# Mutating a minibinder against superoxide dismutase

The target was superoxide dismutase, an enzyme that converts superoxide into oxygen and hydrogen peroxide.

Target sequence: MLSRREFLTLAGVGGAAIVLNFNNPLHAEIKKETEIMTYTAKDYSQLIGMEGFSETLLKNHFTLYQGYVTNTNKVLDTLGQMLKEGKTASPEFAELKRRLGWEFNGMRLHEYYFENLGKKKGGMNKEGTLAKKMTAEFGSYEMWEKDFRAVGSMRGIGWAVLYQDSASGRLINFWINEHDVSHPAGCNPILILDVFEHAFMIDHGLKKADYIEAFFKNIDWSVAEARLK

Starting binder, 80 residues with two helices joined by a loop: MRRRVTEEDIERAFRELARAWREYVAARERRERENPDGGPYGFDEDDEDEWRAADEFRRAQRRLSRLRRREELQRRRGER

Folding the sequences together gives this model.
Amino acid sequence: MLSRREFLTLAGVGGAAIVLNFNNPLHAEIKKETEIMTYTAKDYSQLIGMEGFSETLLKNHFTLYQGYVTNTNKVLDTLGQMLKEGKTASPEFAELKRRLGWEFNGMRLHEYYFENLGKKKGGMNKEGTLAKKMTAEFGSYEMWEKDFRAVGSMRGIGWAVLYQDSASGRLINFWINEHDVSHPAGCNPILILDVFEHAFMIDHGLKKADYIEAFFKNIDWSVAEARLK
Amino acid sequence: MRRRVTEEDIERAFRELARAWREYVAARERRERENPDGGPYGFDEDDEDEWRAADEFRRAQRRLSRLRRREELQRRRGER
């Protein structure tokens, strides 16, 4: 982590520059670049009321998601300043580049996860394109679900994700370890399940199976269908 | 030979994770009250406490993950 003095220097607000000219063109350029590279947290409060998910769990999970957004912006801004100051060979630059994947994927995977949930009671359209592809790839919807539930029940922390390979159209369930290991290149996410303990521990403690049941009851299948290409 | 992972080990790691999560949520809430937009360059001293709490929470998650993977390996060896 950068020290306070290093952080202030990287941000281009060193005492000499500020003392001499508050409207310095260099200061204006730094401010402009910071403003154009900002991610904004989305509001998922409409999910409050989902059966099997307490309001407390959801609000804490939204706060964690917002933290990933904040941290992504902080890491990107810091890396940008280090680039301008020629610090790209430093161990700190490398460490932040590695941390970027954790924070960015934490942000984006939570967005995918919240988006494919809703208070809808309807099941999957068994005559839709996604169900037909599941039958072709897995033998049936039920065989796909068995495979996906098995992935979600794996020991460790991470994500169970149904991906579509952009090149072949094939559907594959992947385990994504933590936020940043094993993402399949060239694949589009279709359905995402968060299996970090923070996703369920308030409501379900260590009973992941009960959480997975609640997840399946609340899938917004229209979102999953729309993600197909 | 490594010591066997026990249920007490998992419960302790889970309690540490829950504590780290509460600390991170609290640190985020304090930062948002004091600096809701996040300084003009995205990182300052008030942000350091939130960043440290996020890192501790991330590390607590990884510790529990590693213990669960060791438990799984231990169970597979016991099946042989």
């Amino acid at each position: 982590m950068l020290s306070r003095r290093e952080f202030l220097t990287l941000a281009g607000v060193g005492g000499a520059a500020i003392v001499l000219n508050f409207n310095n063109p260099l200061h204006a350029e730094i401010k402009k670049e910071t403003e154009i590279m900002t991610y904004t947290a989305k509001d998922y409060s409409q999910l409050i009321g989902m059966e099997g998910f307490s309001e407390t769990l959801l609000k804490n999970h939204f706060t964690l998601y917002q933290g990933y957004v904040t941290n992504t912006n902080k890491v990107l801004d810091t890396l940008g300043q280090m680039l301008k100051e020629g610090k790209t060979a430093s161990p700190e630059f490398a460490e932040l580049k590695r941390r970027l994947g954790w924070e960015f994927n934490g942000m984006r995977l939570h967005e995918y996860y919240f988006e494919n949930l809703g208070k809808k009671k309807g099941g999957m359209n068994k005559e839709g394109t996604l169900a037909k592809k599941m039958t072709a790839e897995f033998g049936s919807y039920e065989m796909w679900e068995k495979d996906f539930r098995a992935v979600g029940s794996m020991r460790g922390i991470g994500w169970a994700v149904l991906y579509q390979d952009s090149a072949s159209g094939r559907l594959i369930n992947f385990w994504i370890n933590e936020h940043d290991v094993s993402h399949p290149a060239g694949c589009n996410p279709i359905l995402i399940l968060d299996v970090f303990e923070h996703a369920f521990m308030i409501d379900h403690g260590l009973k992941k199976a009960d959480y997975i049941e609640a997840f399946f009851k609340n899938i917004d299948w229209s979102v999953a269908e729309a993600r197909l290409k | 030979m490594r010591r066997r992972v026990t249920e007490e080990d998992i419960e302790r790691a889970f309690r540490e994770l829950a504590r780290a999560w509460r600390e991170y949520v609290a640190a985020r809430e304090r930062r948002e009250r004091e600096n809701p937009d996040g300084g003009p360059y995205g990182f300052d001293e008030d942000d350091e406490d939130e960043w440290r709490a996020a890192d501790e929470f991330r590390r607590a998650q990884r510790r529990l993950s590693r213990l669960r993977r060791r438990e799984e390996l231990q169970r597979r060896r016991g099946e042989r």

The site on the target comprised helical surfaces (Asn60 to Asp77, Leu96 to Trp102, Glu197 to Ile202) and neighbouring stretches around Ala41, Ile157 and Glu178.

All structures and binding effects described here were computed, and none was measured. Each round mutated the best binder so far, called the template, and its mutations were carried forward only if predicted binding improved.

## Round 1: Glu32Leu + Ser65Asn

Binder Glu32, in the first helix, grazed target Gln66, while binder Ser65, in the second, rested against target Ile157. Once both mutations were in the sequence, predicted affinity was much higher, and the variant became the template.

In a shifted pose, Asn65 hydrogen-bonded to the target's Ile157 backbone, Asn177 and Glu178, while Leu32 made no lasting contact. The amide, which both donates and accepts hydrogen bonds, plausibly helped, although neither mutation was tested alone.

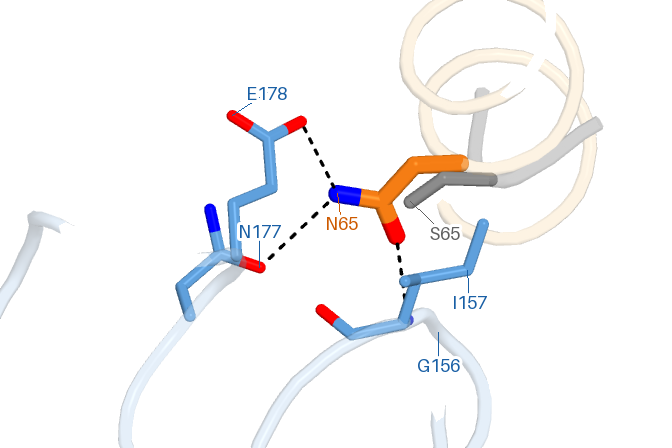
Ser65Asn beside target Ile157, Asn177 and Glu178, with the old side chain gray, the new one orange and target residues blue. The close-ups each come from a single predicted structure, whose polar contacts are dashed; only those that persist from model to model count as bonds in the text.

## Round 2: Phe14Tyr + Trp51Glu

First-helix Phe14 lay against target Glu197 and Met201, and second-helix Trp51 against target Asn71, Val75 and Arg99. Modelled engagement of the target by this variant waned sharply.

No reliable pose emerged. Replacing a broad indole with a small charged group probably removed useful packing, though the added tyrosine hydroxyl may also have mattered.

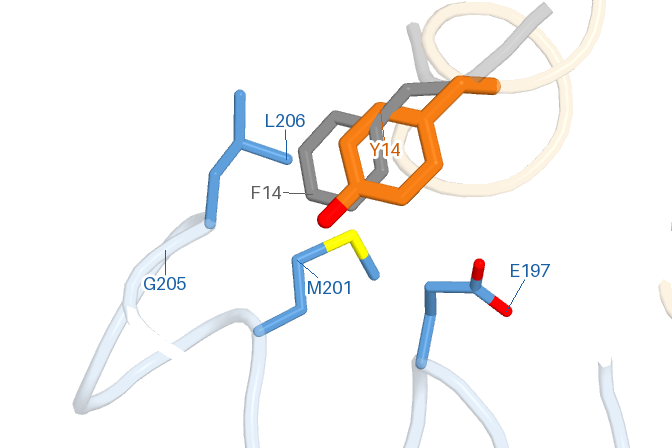
Phe14Tyr with target Glu197, Met201, Gly205 and Leu206.

## Round 3: Glu50Asp + Arg58Asp

In the second helix, Glu50 brushed target Thr70 and Lys74, and Arg58 leaned on target Trp102 and the like-charged Arg99. With aspartate at both positions, computed binding went down steeply.

The binder could not be placed with confidence. An acid might seem a better neighbour for target Arg99, but arginine's long packing surface may have counted for more than charge.

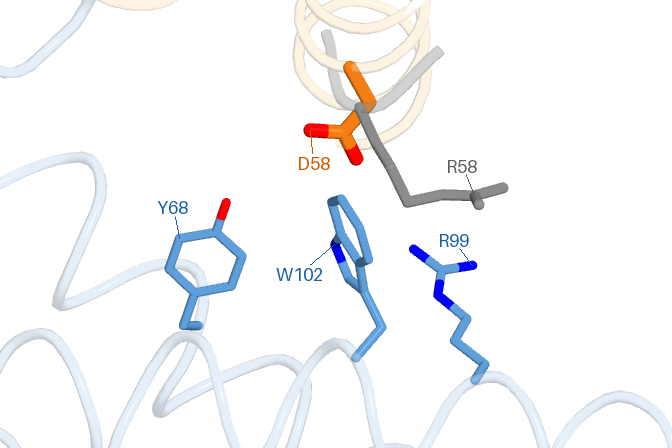
Arg58Asp with target Tyr68, Arg99 and Trp102.

## Round 4: Arg58Phe + Asn65Gln

Binder Arg58 contacted target Arg99 and Trp102, and binder Asn65 hydrogen-bonded to target Ile157, Asn177 and Glu178. With this pair in place, expected affinity was much lower.

No dependable complex was found. Glutamine's extra methylene could have pushed the amide past its partners, but its effect was inseparable from that of Arg58Phe.

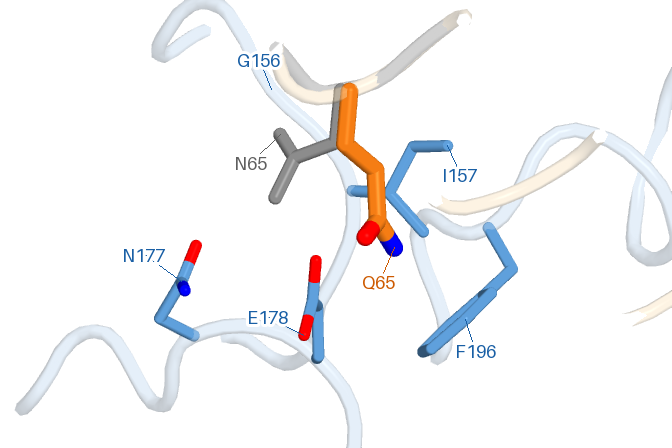
Asn65Gln, laid onto the template's pose, with target Ile157, Asn177 and Glu178.

## Round 5: Phe57Tyr + Arg58Phe

Second-helix Phe57 touched target Leu64, and its neighbour Arg58 touched target Arg99 and Trp102. Predicted engagement by the double mutant waned.

Tyr57 hydrogen-bonded to target His198, and Phe58 met target Trp102 and Phe196. However, the pose shifted, separating binder Trp21 from target Ile202 and breaking binder Arg28's hydrogen bond to target Thr70. Losses along the first helix may have outweighed the local gains.

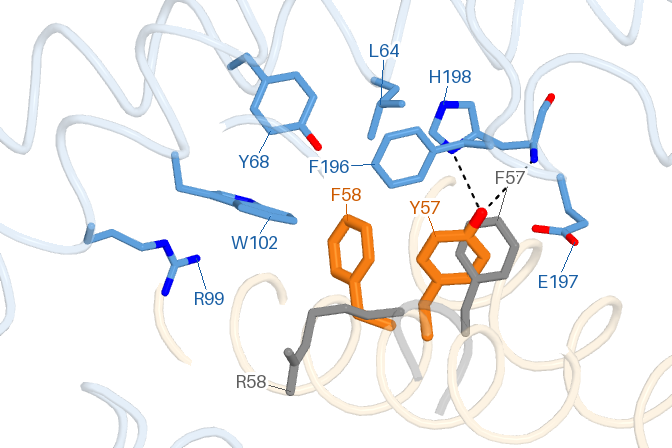
Phe57Tyr + Arg58Phe with target Leu64, Arg99, Trp102, Phe196 and His198.

## Round 6: Leu17Val + Glu48Leu + Gln61Asp

First-helix Leu17 skimmed target Glu197. In the second helix, Glu48 had no stable partner, while Gln61 lay against target Phe196 and hydrogen-bonded to target His198. When all three were mutated, modelled binding went down markedly.

The binder adopted a different pose, with Leu48 against target Val13 and Asp61 beside target Ile157 and Glu178. Losing glutamine's contacts and bringing two acids together were plausible costs.

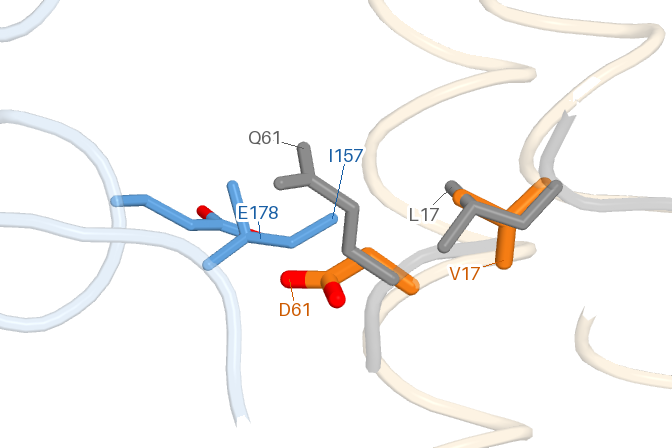
Gln61Asp + Leu17Val with target Ile157 and Glu178, the template laid onto the new pose.

## Round 7: Glu50Lys + Arg68Lys

Binder Glu50 lightly touched target Thr70 and Lys74. Farther along the second helix, Arg68 contacted target Gly156 and formed a salt bridge with target Glu197. Once both lysines were present, predicted affinity was far lower.

The pose was too uncertain to show why. Lys50 may have repelled target Lys74, or Lys68 may have failed to reproduce arginine's contacts.

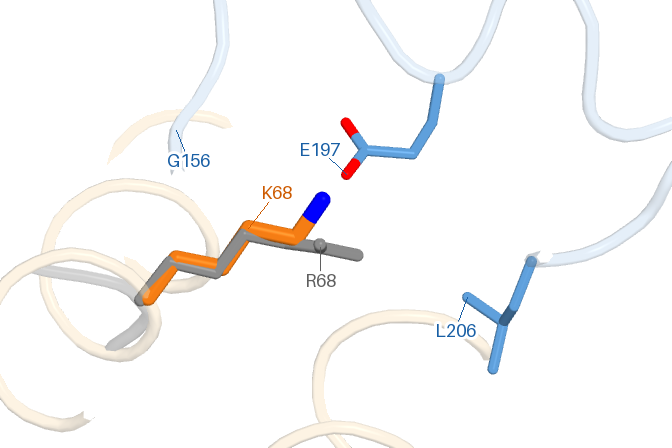
Arg68Lys, laid onto the template's pose, with target Gly156, Glu197 and Leu206.

## Round 8: Arg31Lys + Tyr41Asp

First-helix Arg31 sat near the like-charged target Lys74, and Tyr41, in the binder's loop, contacted target Asp77, Thr78 and Gln81. Computed engagement by this variant intensified, making it the template.

The pose shifted, and Asp41 settled against target Thr40, Ala41 and Val69, hydrogen-bonding to that alanine's backbone. Backbone hydrogen bonds also tied the loop to target Thr70 and Asn73, while Lys31 only grazed Thr70. Better loop seating and reduced repulsion could both have contributed.

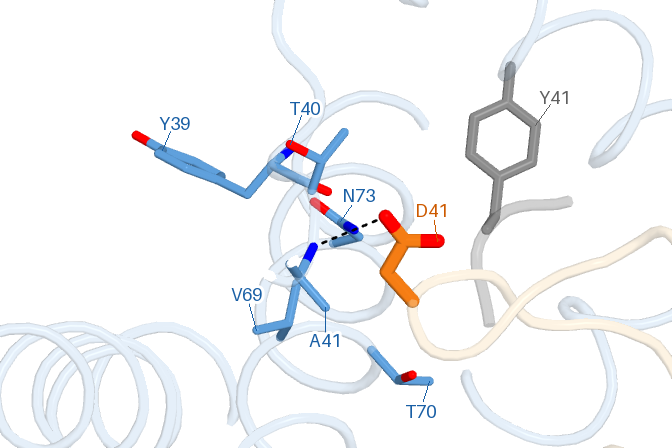
Tyr41Asp with target Thr40, Ala41, Val69 and Asn73, the previous template laid onto the new pose.

## Round 9: Arg58Phe + Glu72Asp

Binder Arg58 still lay against target Arg99 and Trp102, and Glu72, late in the second helix, formed a salt bridge with target Arg155. With these mutations, predicted binding dropped steeply.

No trustworthy pose resulted. The shorter acid may have reached its partner poorly, compounding any cost of replacing Arg58.

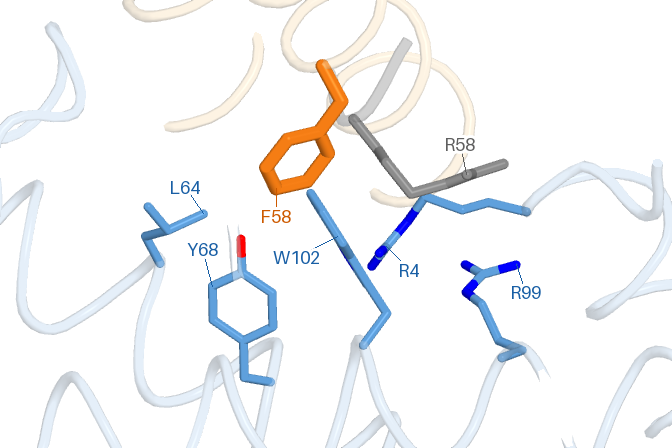
Arg58Phe with target Leu64, Tyr68, Arg99 and Trp102.

## Round 10: Arg58Phe + Gln61Asp

About a helical turn apart, binder Arg58 contacted target Arg99 and Trp102, and binder Gln61 contacted target Phe196 and His198. Once both were replaced, expected affinity was much lower.

The binder's placement was unresolved. Both mutations had appeared in earlier losses, suggesting that the long polar originals suited this partly aromatic surface.

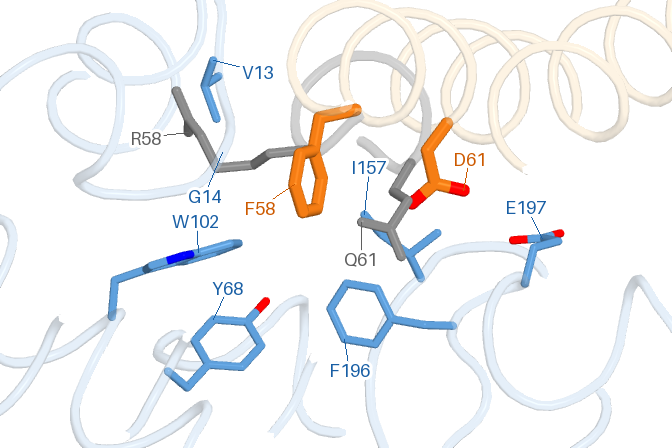
Arg58Phe + Gln61Asp with target Trp102, Ile157, Phe196 and Glu197.

## Round 11: Leu17His + Glu45Asn + Glu56Leu

Binder Leu17 touched target Glu197, loop residue Glu45 made a backbone hydrogen bond to target Asn23, and second-helix Glu56 had no regular partner. Modelled engagement by the triple mutant weakened.

His17 kept leucine's contact, Asn45 merely brushed target Lys74, and Leu56 remained unengaged. Binder Gly42 and Phe43 lost contacts with target Thr70 and Lys74, respectively, so a loosened loop was one possible cause.

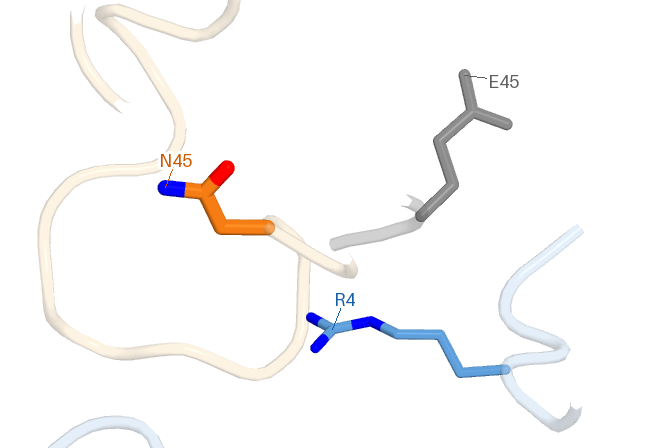
Glu45Asn with target Arg4, the template laid onto the new pose.

## Round 12: Ala18Met + Phe57Tyr + Arg68Met

First-helix Ala18 scarcely reached target Met201, binder Phe57 touched target Leu64 and His198, and binder Arg68 paired with target Glu197. With all three mutations, computed binding went up, and the variant became the template.

Met18 nestled against target Met201, Tyr57 hydrogen-bonded to target Glu197 and His198, and Met68 lay along target Arg155, Gly156 and Ile157. Flexible nonpolar chains and a new hydroxyl together apparently outweighed the lost salt bridge. Phe57Tyr had also featured in round 5, a reminder that a group's outcome need not describe each member.

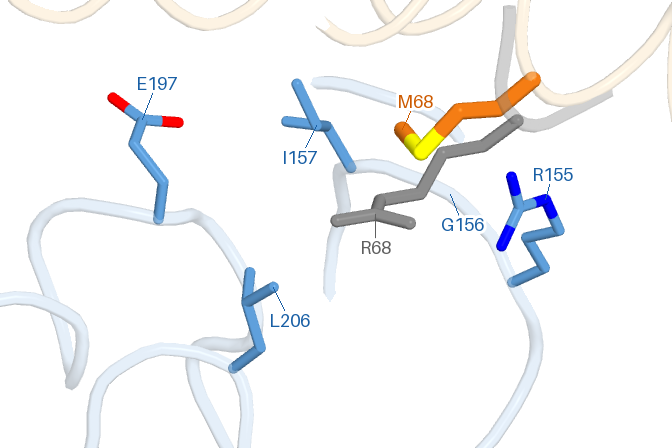
Arg68Met with target Arg155, Gly156, Ile157 and Glu197.

## Round 13: Val25Ile + Arg58Phe

First-helix Val25 touched target Leu64, and binder Arg58 touched target Arg99 and Trp102. With both mutations in the sequence, predicted affinity was lower.

Ile25 additionally reached target Asn60 and Thr63, and Phe58 target Tyr68 and Glu103. Yet binder Trp21, Asp41 and Phe43 each lost an interaction, suggesting that broader local packing disturbed the fit elsewhere.

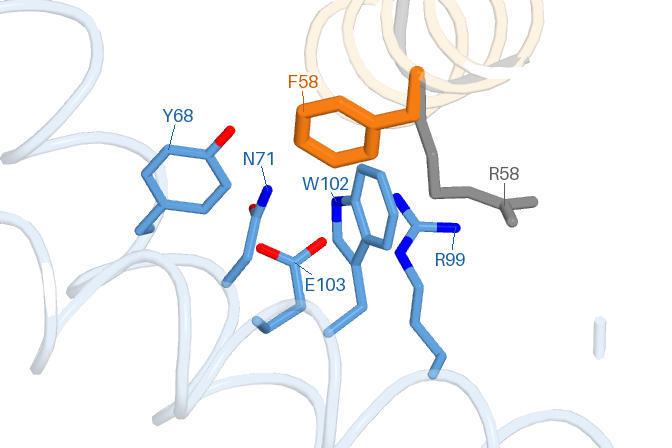
Arg58Phe with target Tyr68, Arg99, Trp102 and Glu103.

## Round 14: Asn35Leu + Asp44Thr

In the binder's loop, Asn35 had no persistent contact and Asp44 only grazed target Lys74. Predicted engagement by this variant waned.

Neither new residue engaged the target steadily. Binder Pro40 lost target Gln66 and Thr70, and binder Asp41 lost target Thr40. Asparagine and aspartate often stabilize turns, so the originals may have shaped the loop.

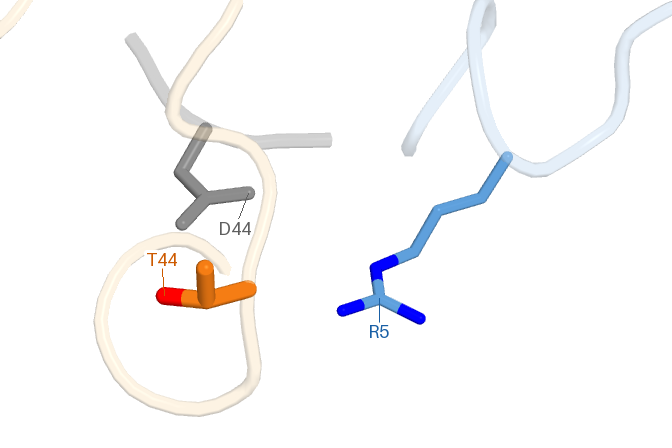
Asp44Thr with target Arg5, the template laid onto the new pose.

## Round 15: Val25Ile + Gln61Asp + Glu72Asp

Binder Val25 touched target Leu64, binder Gln61 contacted target Phe196 and hydrogen-bonded to target Glu197, and binder Glu72 now lacked a steady partner. When these mutations were made, modelled binding fell sharply.

In a shifted pose, Ile25 met target Thr63 and Leu64, Asp72 brushed target Arg155, and Asp61 sat close to target Glu197. Exchanging a hydrogen-bond donor for a repelling charge probably hurt, consistent with the large predicted loss in every variant containing Gln61Asp.

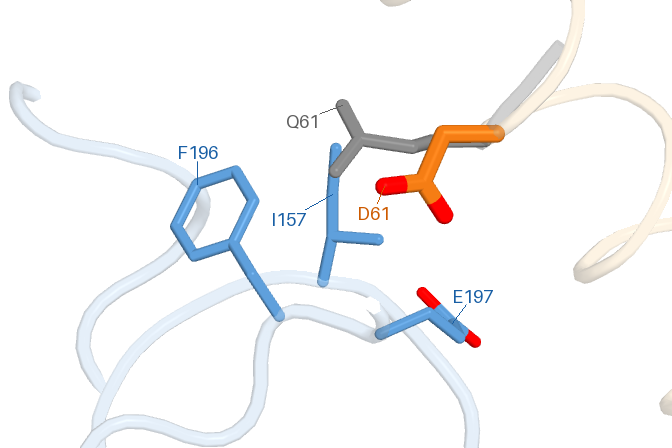
Gln61Asp with target Ile157, Phe196 and Glu197, the template laid onto the new pose.

## Round 16: Phe14Leu + Phe43Trp + Ala54Gly

Binder Phe14 touched target Met201, loop residue Phe43 covered target Asn73, Lys74 and Asp77, and second-helix Ala54 skimmed target Asn71 and Arg99. Once all three were changed, computed affinity was lower.

The pose shifted. Leu14 still met target Met201, but Trp43 retained only target Lys74, and Gly54 made no lasting contact. The larger ring may have unseated the loop, and glycine may have weakened the helix.

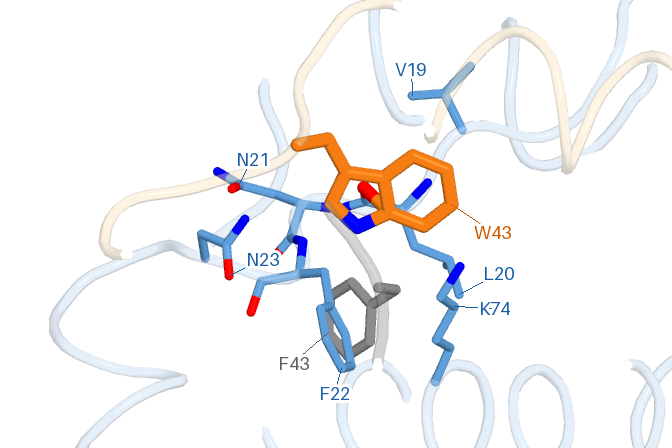
Phe43Trp with target Val19 to Asn23 and Lys74, the template laid onto the new pose.

## The final design

The best design came from round 12 and was predicted to bind far better than the start. It carried Ala18Met + Arg31Lys + Glu32Leu + Tyr41Asp + Phe57Tyr + Ser65Asn + Arg68Met.

Final sequence: MRRRVTEEDIERAFRELMRAWREYVAARERKLRENPDGGPDGFDEDDEDEWRAADEYRRAQRRLNRLMRREELQRRRGER

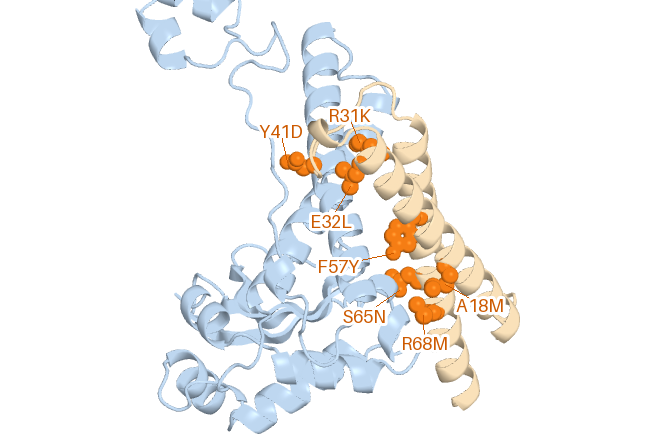
The whole final complex, with the target pale blue, the binder pale orange and side chains that differ from the start as orange spheres.

## What this target wants from a binder

On the first helix, the predictions favored nonpolar Phe14, Met18 and Trp21 around target Met201, with binder Arg28 hydrogen-bonding to target Thr70. In the loop, they favored a short acceptor, Asp41, at the backbone of target Ala41, and an aromatic Phe43 across target Lys74.

On the second helix, they favored a broad Trp51 against target Val75, a long Arg58 beside target Trp102, and a flexible Met68 along target Arg155 to Ile157. Binder Tyr57 and Gln61 supplied neutral hydrogen-bonding groups for target Glu197, as binder Asn65 did for target Asn177 and Glu178.

The predictions disfavored aspartate at binder position 61, phenylalanine or aspartate at 58, glutamate at 51, glutamine at 65, and changes that loosened the loop. Because every mutation came with others, each of these preferences remained an inference.